# Sequence changes in a nanobody against a Pseudomonas DUF6555 protein

The target was a DUF6555 family protein from Pseudomonas sp. HR96.

Target sequence: MSKKLYIISYHLHGQPKQFPIHTDQPLTESEAWHWAACDVGVARIPKSTRDKFEKMTKQTAGRFGITDVGYQVR

Starting nanobody binder, numbered sequentially: QVQLVESGGGLVQPRGSLRLSCAASGFVSSIAFISWYRQAPGKEREMVSTIFLRSGATNYSDSVKGRFTISRDNAKNTVYLHMNSLKPEDTAVYYCNAETYEGSPWGQGTQVTVSS

Structure prediction before any mutation:
């Protein structure tokens, strides 16, 4: 199964940021918020592709200054 | 493209220490984060530690938390895994992996063996 490249974008305290993630499953909105939180350093990084983890909510991420999360498949 | 080369593995006694290196070359500015994984014979490859290069944020698996430290040297494009209080169950091939705009390449691996 080939992995797809997603570019995750977000704002941190109003400043735009982006970074790549490769995954073999379609990325969901909740996952994109969680990955943005990982890039900022406030959320747990998954241990494996099979890792079940509690995703950071949009509300909680917002308290750390994370807004405008988006993702685009390439 | 990004290439990764691990080094620093070897034979060590229990409670000993070892430092692994993951040297990155090529288009290193494309790397978002670097992770160490390990794989013991007959087991699935598992994450050990990750460092996000933008923030310096780190994470550790529960089995190594408090014993291992991941760090980076941006001038040398190298990530380190400092392993302390080693146990026989830490015996595995250790791999580094980089998440980049072009892919998620793996290094070749370095063997760590902790004698019992």
């Amino acid at each position: 199964m080939s992995k797809k490249l997603y570019i995750i974008s977000y704002h941190l305290h109003g400043q735009p940021k982006q970074f790549p993630i490769h995954t073999d499953q379609p990325l969901t909105e909740s996952e994109a918020w969680h990955w943005a939180a990982c890039d900022v350093g406030v959320a747990r990084i998954p241990k494996s592709t099979r890792d079940k983890f509690e995703k950071m909510t949009k509300q909680t991420a917002g308290r750390f200054g994370i807004t405008d999360v988006g993702y685009q498949v390439r | 493209q990004v290439q990764l080369v691990e080094s620093g593995g070897g034979l060590v006694q229990p409670r000993g220490s070892l430092r692994l290196s993951c040297a990155a070359s090529g288009f290193v500015s494309s790397i978002a984060f670097i992770s160490w994984y390990r794989q013991a014979p007959g087991k699935e490859r598992e994450m050990v530690s990750t460092i996000f290069l933008r923030s310096g944020a780190t994470n550790y698996s529960d089995s190594v938390k408090g014993r291992f430290t991941i760090s980076r040297d941006n001038a040398k494009n190298t990530v380190y895994l400092h392993m302390n209080s080693l146990k026989p169950e830490d015996t595995a091939v250790y791999y580094c992996n980089a998440e980049t705009y072009e892919g998620s390449p793996w290094g070749q691996g370095t063997q760590v063996t902790v004698s019992s």

All structures and the effects of all changes were predicted by computation, not measured.

## Ser55 to Gln and Ala57 to Tyr

In the binder's CDR2, Gln replaced Ser55, which contacted target Val40 and hydrogen-bonded to the Asp39 backbone, and Tyr replaced Ala57, which lay against target Gly41. Due to these changes, the predicted interaction was undermined. No reliable pose emerged, possibly because the larger side chains lacked room.

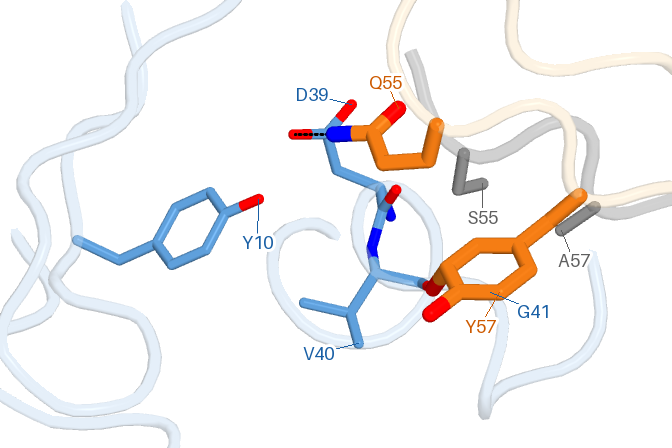
Ser55 to Gln and Ala57 to Tyr near target Asp39, Val40 and Gly41, with old side chains gray, new ones orange and target residues blue. Here and below, any dashes link polar atoms that lie close in one sampled model; the description keeps to bonds found in a majority of the models.

## Thr100 to Ser and Tyr101 to Leu

In CDR3, Thr100, which grazed the target, became Ser, and Tyr101, which covered target Ile7, Phe19 and Pro20, became Leu. Of the running best and this variant, the better predicted binder was the running best. The variant's placement was uncertain; losing the aromatic ring may have contributed.

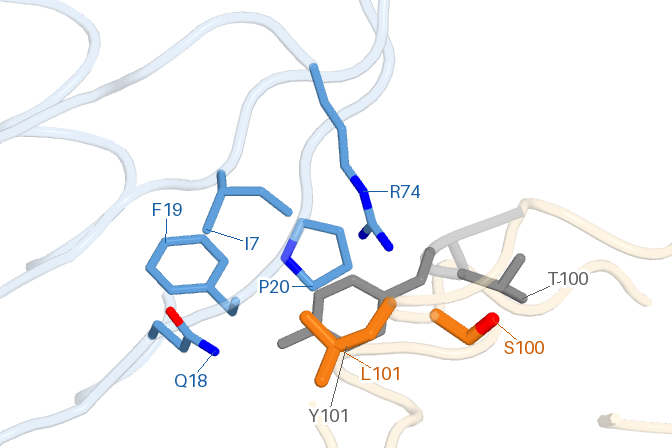
Thr100 to Ser and Tyr101 to Leu near target Ile7, Phe19 and Pro20.

## Gly103 to Tyr and Ser104 to Gly

Binder Gly103 and Ser104, both just brushing target His22, became Tyr and Gly. Following these changes, predicted binding was reduced. No dependable pose was found, although moving a glycine could have altered the shape of CDR3.

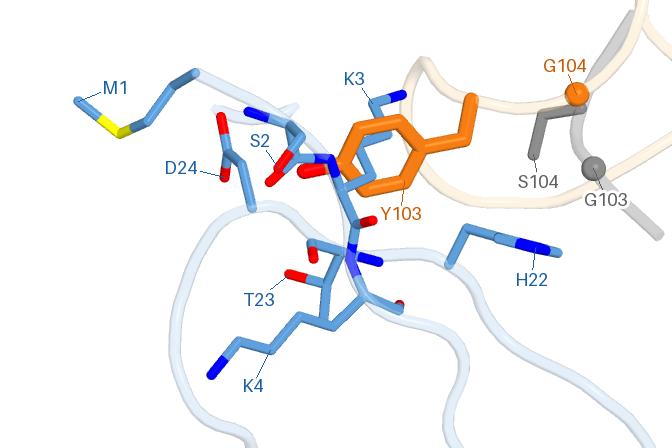
Gly103 to Tyr and Ser104 to Gly, laid onto the earlier pose near target His22.

## Thr50 to Tyr

Binder Thr50, resting against target Ile45, became Tyr. With this change, modelled binding weakened. The variant could not be placed with confidence, perhaps because the ring was too bulky here.

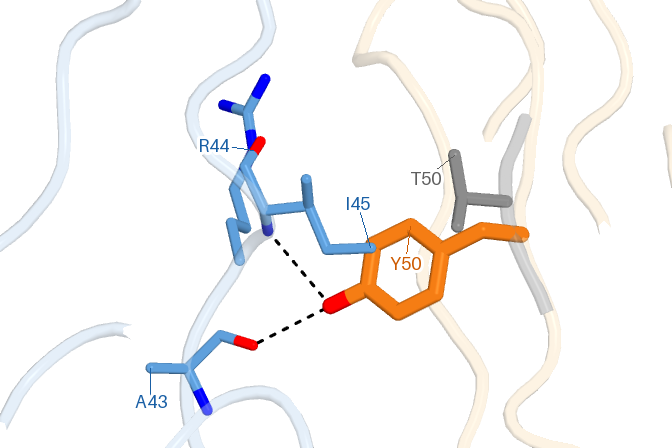
Thr50 to Tyr near target Arg44 and Ile45.

## Phe52 to Leu and Tyr101 to Glu

Leu replaced binder Phe52, which met target Trp35, Cys38, Asp39 and Ile45, and Glu replaced Tyr101 over target Ile7, Phe19 and Pro20. With both introduced, predicted affinity fell. The pose was unresolved. Removing two rings from largely nonpolar surfaces, and adding a charge to one, was a plausible cause.

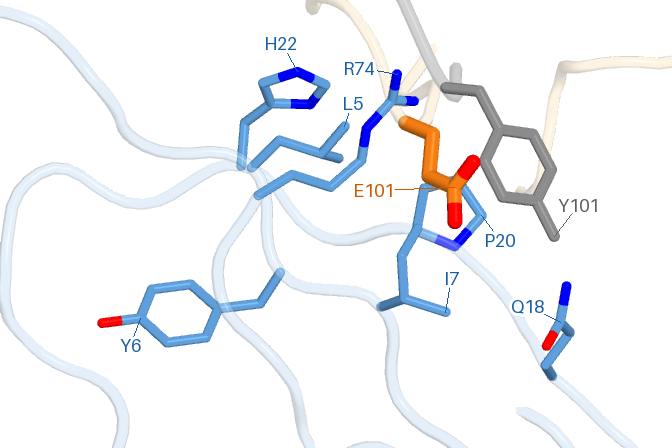
Tyr101 to Glu, laid onto the earlier pose near target Ile7 and Pro20.

## Ser55 to Arg and Ser104 to Ala

Binder Ser55, beside target Asp39 and Val40, became Arg, while Ser104, at the fringe of target His22, became Ala. Due to this pair, the modelled interaction was weakened. No convincing pose remained; Arg may have been too long to reproduce serine's hydrogen bond to the target backbone.

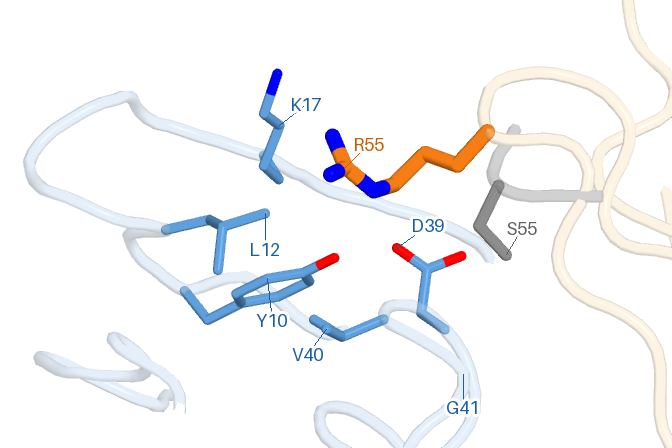
Ser55 to Arg near target Lys17, Asp39 and Val40.

## Glu99 to His and Tyr101 to Phe

Binder Glu99, which touched target Ile21 and hydrogen-bonded to the backbone and side chain of His22, became His. Tyr101, over target Ile7, Phe19 and Pro20, became Phe. Of this variant and the running best, still the starting design, the variant was by far the better predicted binder, and both changes were carried forward.

His99 lay against target His22 and kept the backbone bond, while Phe101 retained tyrosine's partners and added target Gln18. Binder Ser104 settled against His22, and binder Lys65 approached the like-charged target Lys47. A ring without a hydroxyl may have suited this largely nonpolar strand surface, but neither change was tested alone.

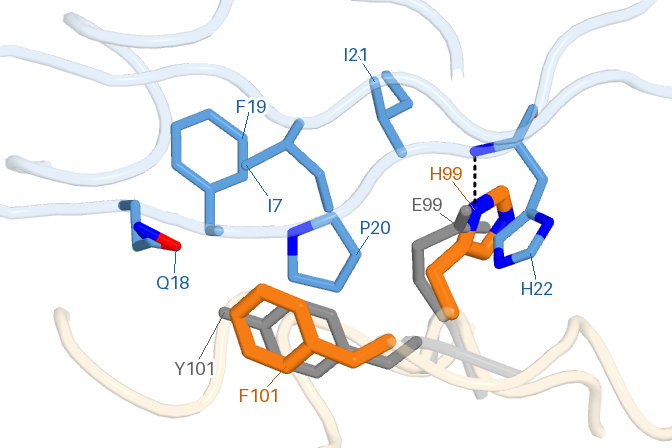
Glu99 to His and Tyr101 to Phe near target Ile7 and Gln18 through His22.

## Thr50 to Leu

Leu replaced binder Thr50, a neighbor of target Ile45. Following this change, predicted binding was greatly reduced. Leu50 held no consistent contact with the target. As with Tyr, the result suggested that this position preferred a small or β-branched residue.

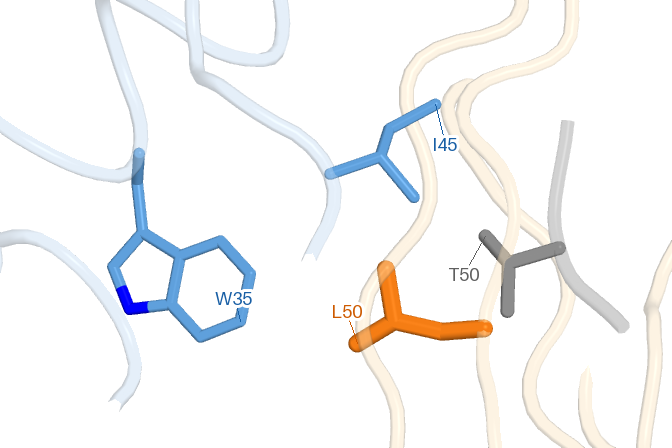
Thr50 to Leu near target Trp35 and Ile45.

## Phe52 to Trp

Binder Phe52, now touching target Phe19 as well as Trp35, Cys38, Asp39 and Ile45, became Trp. With this change, modelled binding weakened sharply. Trp52 kept the same partners, but binder Ser55 left target Val40, and binder Arg54 was no longer charge-to-charge with target Lys17. The larger ring may have displaced CDR2, though the contacts hardly explained so large a loss.

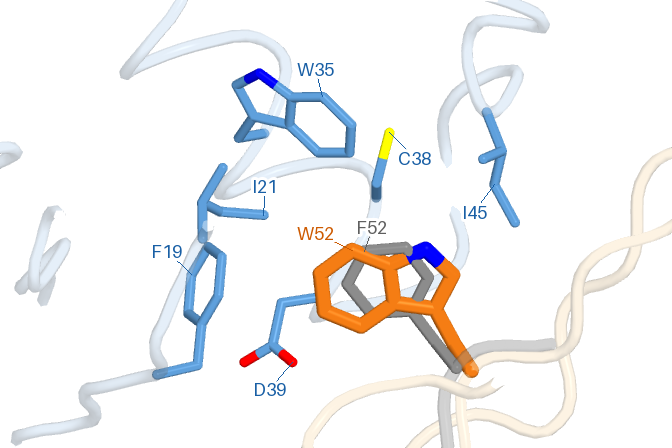
Phe52 to Trp near target Phe19, Trp35, Cys38 and Ile45.

## Ala32 to Val and Gly103 to Arg

Ala32 of CDR1, against target Phe19 and Pro20, became Val, and binder Gly103, whose backbone now hydrogen-bonded to target His22, became Arg. With both introduced, computed affinity fell steeply. No trustworthy pose was obtained; bulk at either position could have crowded the target strand.

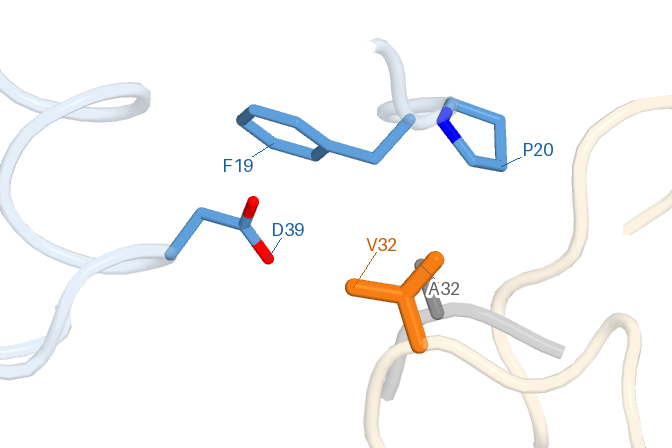
Ala32 to Val near target Phe19 and Pro20.

## Phe101 to Leu

Leu replaced binder Phe101, which spanned target Ile7, Gln18, Phe19 and Pro20. Due to this change, the predicted interaction was undermined. Leu101 reached only Pro20, suggesting that this surface needed a broad ring and not merely a hydrophobic group.

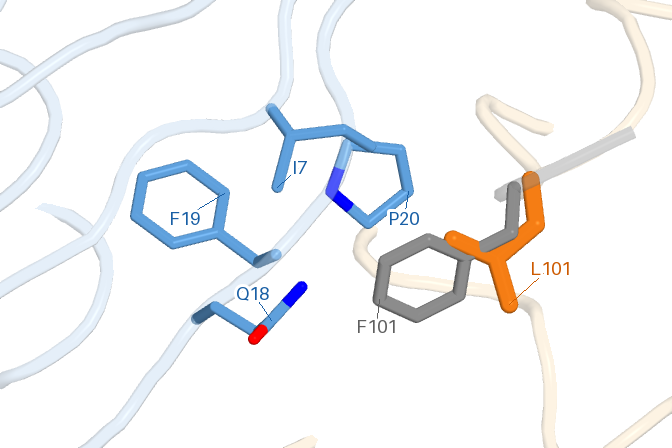
Phe101 to Leu near target Ile7, Gln18, Phe19 and Pro20.

## Asn59 to Glu

Binder Asn59, which touched target Ile45 and hydrogen-bonded to its backbone, became Glu. Of the two designs, the better predicted binder was the variant, which became the running best. Glu59 gave up the backbone bond, formed a salt bridge with target Arg44 and lay against Ile45 and Lys47. Its negative charge probably complemented this basic loop.

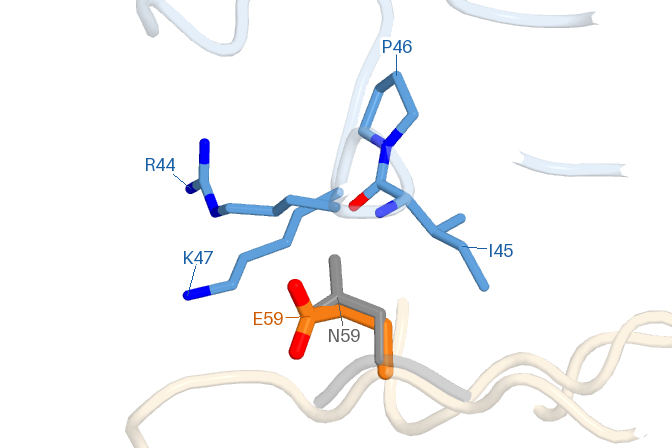
Asn59 to Glu near target Arg44, Ile45 and Lys47.

## Ala32 to Ser and Phe33 to Met

Binder Ala32, against target Phe19 and Pro20, became Ser, and Phe33, by now touching only target Ile21, became Met. Following these changes, predicted binding was enhanced, and both were kept.

Ser32 preserved alanine's contacts and added a hydrogen bond to the target Pro20 backbone. Met33 reached target Ile21 and Trp35, and binder Ser55 gained a bond to the target Cys38 backbone. The small hydroxyl, the flexible methionine or both may have improved the fit.

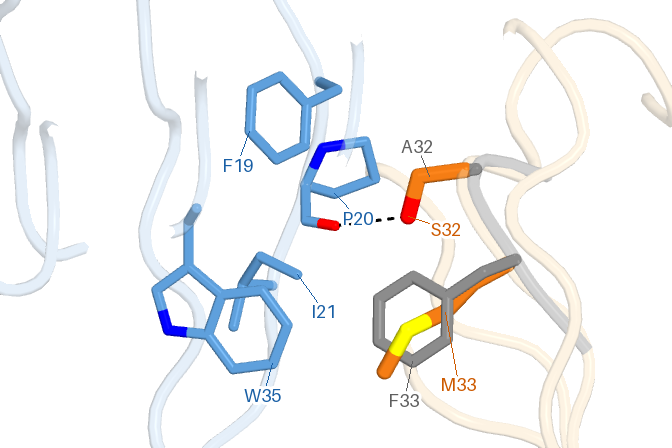
Ala32 to Ser and Phe33 to Met near target Phe19, Pro20, Ile21 and Trp35.

## Ser30 to Glu and Ser55 to Glu

Glu replaced both binder Ser30, which skimmed target Pro20, and Ser55, which touched target Val40 and bonded to the Cys38 and Asp39 backbone. With these changes, expected binding weakened greatly. The pose was uncertain, but Glu55 might have forfeited those bonds and been repelled by Asp39.

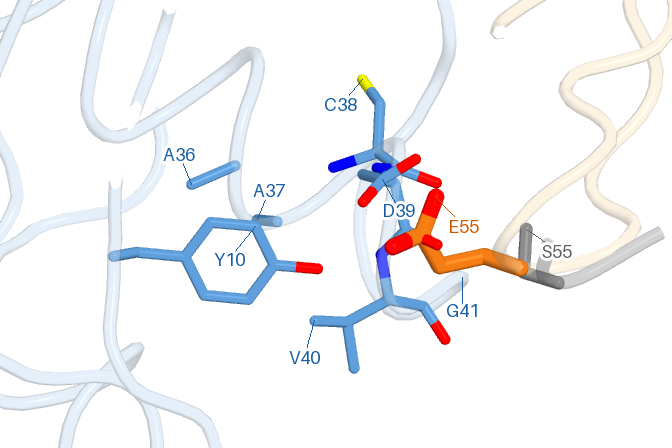
Ser55 to Glu, laid onto the earlier pose near target Cys38, Asp39 and Val40.

## Thr58 to Asp

Binder Thr58, in marginal contact with target Ile45, became Asp. With Asp introduced, predicted affinity held roughly steady, and the change was not kept. Asp58 remained peripheral. Binder Met33, Arg54 and Glu59 lost interactions with target Ile21, Gln18 and Ile45, respectively, without evident cost.

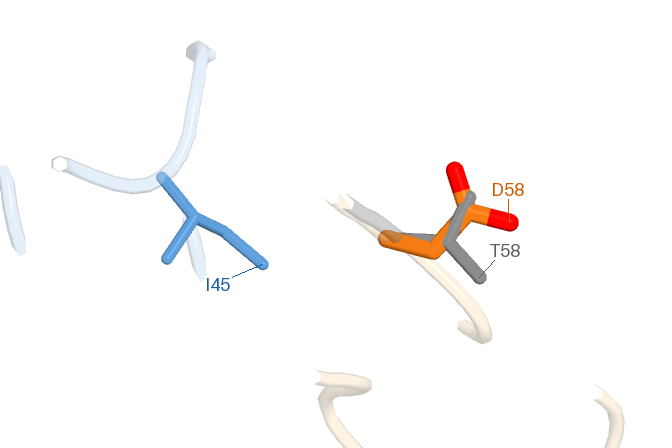
Thr58 to Asp near target Ile45.

## Phe52 to Tyr

Tyr replaced binder Phe52 amid target Phe19, Trp35, Cys38, Asp39 and Ile45. Due to this change, the modelled interaction was severely undermined. Tyr52 retained only Trp35 and Cys38, and binder Thr50, Arg54 and Ser55 lost interactions with target Ile45, Lys17 and Asp39, respectively. The pocket apparently could not accommodate the added hydroxyl.

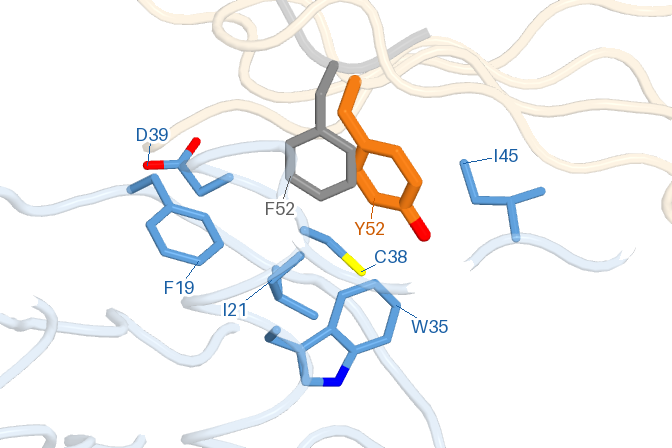
Phe52 to Tyr near target Phe19, Trp35, Cys38 and Asp39.

## Thr100 to Ile and Ser104 to Arg

Binder Thr100, whose backbone hydrogen-bonded to target His22, became Ile, and Ser104, against the same histidine, became Arg. Of the two designs, the running best was predicted to bind better. Arg104 still touched His22, but Ile100 lost the bond and only grazed the target, and binder Phe101 left target Gln18. CDR3 may have shifted.

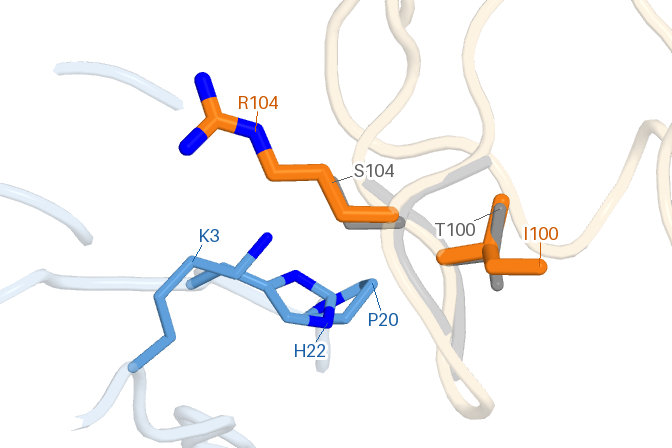
Thr100 to Ile and Ser104 to Arg near target Lys3, Pro20 and His22.

## The resulting design and the target's preferences

The overall best carried Ala32 to Ser, Phe33 to Met, Asn59 to Glu, Glu99 to His and Tyr101 to Phe. It was predicted to bind far better than the starting design, with a confidently modelled interface.

Final sequence: QVQLVESGGGLVQPRGSLRLSCAASGFVSSISMISWYRQAPGKEREMVSTIFLRSGATEYSDSVKGRFTISRDNAKNTVYLHMNSLKPEDTAVYYCNAHTFEGSPWGQGTQVTVSS

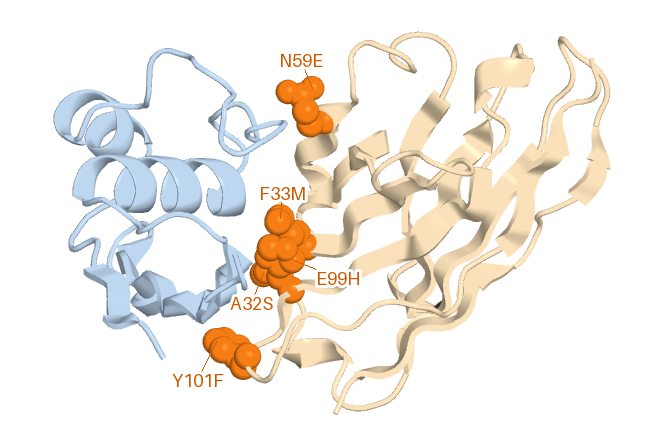
The final complex, with the target pale blue, the binder pale orange and side chains differing from the start as orange spheres.

The predictions favored two phenylalanines on the binder: Phe52 between target Phe19, the Trp35 helix and Ile45, and Phe101 across target Ile7 and Gln18 to Pro20. Around them, binder Ser32, Ser55 and His99 hydrogen-bonded to the target backbone, and Met33 bridged target Ile21 and Trp35, although the gains at 32 and 33, and at 99 and 101, came only in pairs. Complementary charge was favored at binder Glu59, opposite target Arg44, alongside the unchanged salt bridges from binder Arg54 and Asp62 to target Asp39 and Lys47.

The predictions disfavored Trp or Tyr at binder position 52, Leu at 101, and larger residues in place of Thr50. Every variant that enlarged Ser55 or altered Thr100, Gly103 or Ser104 also fared worse, which argued for keeping these compact residues, though none was changed in isolation.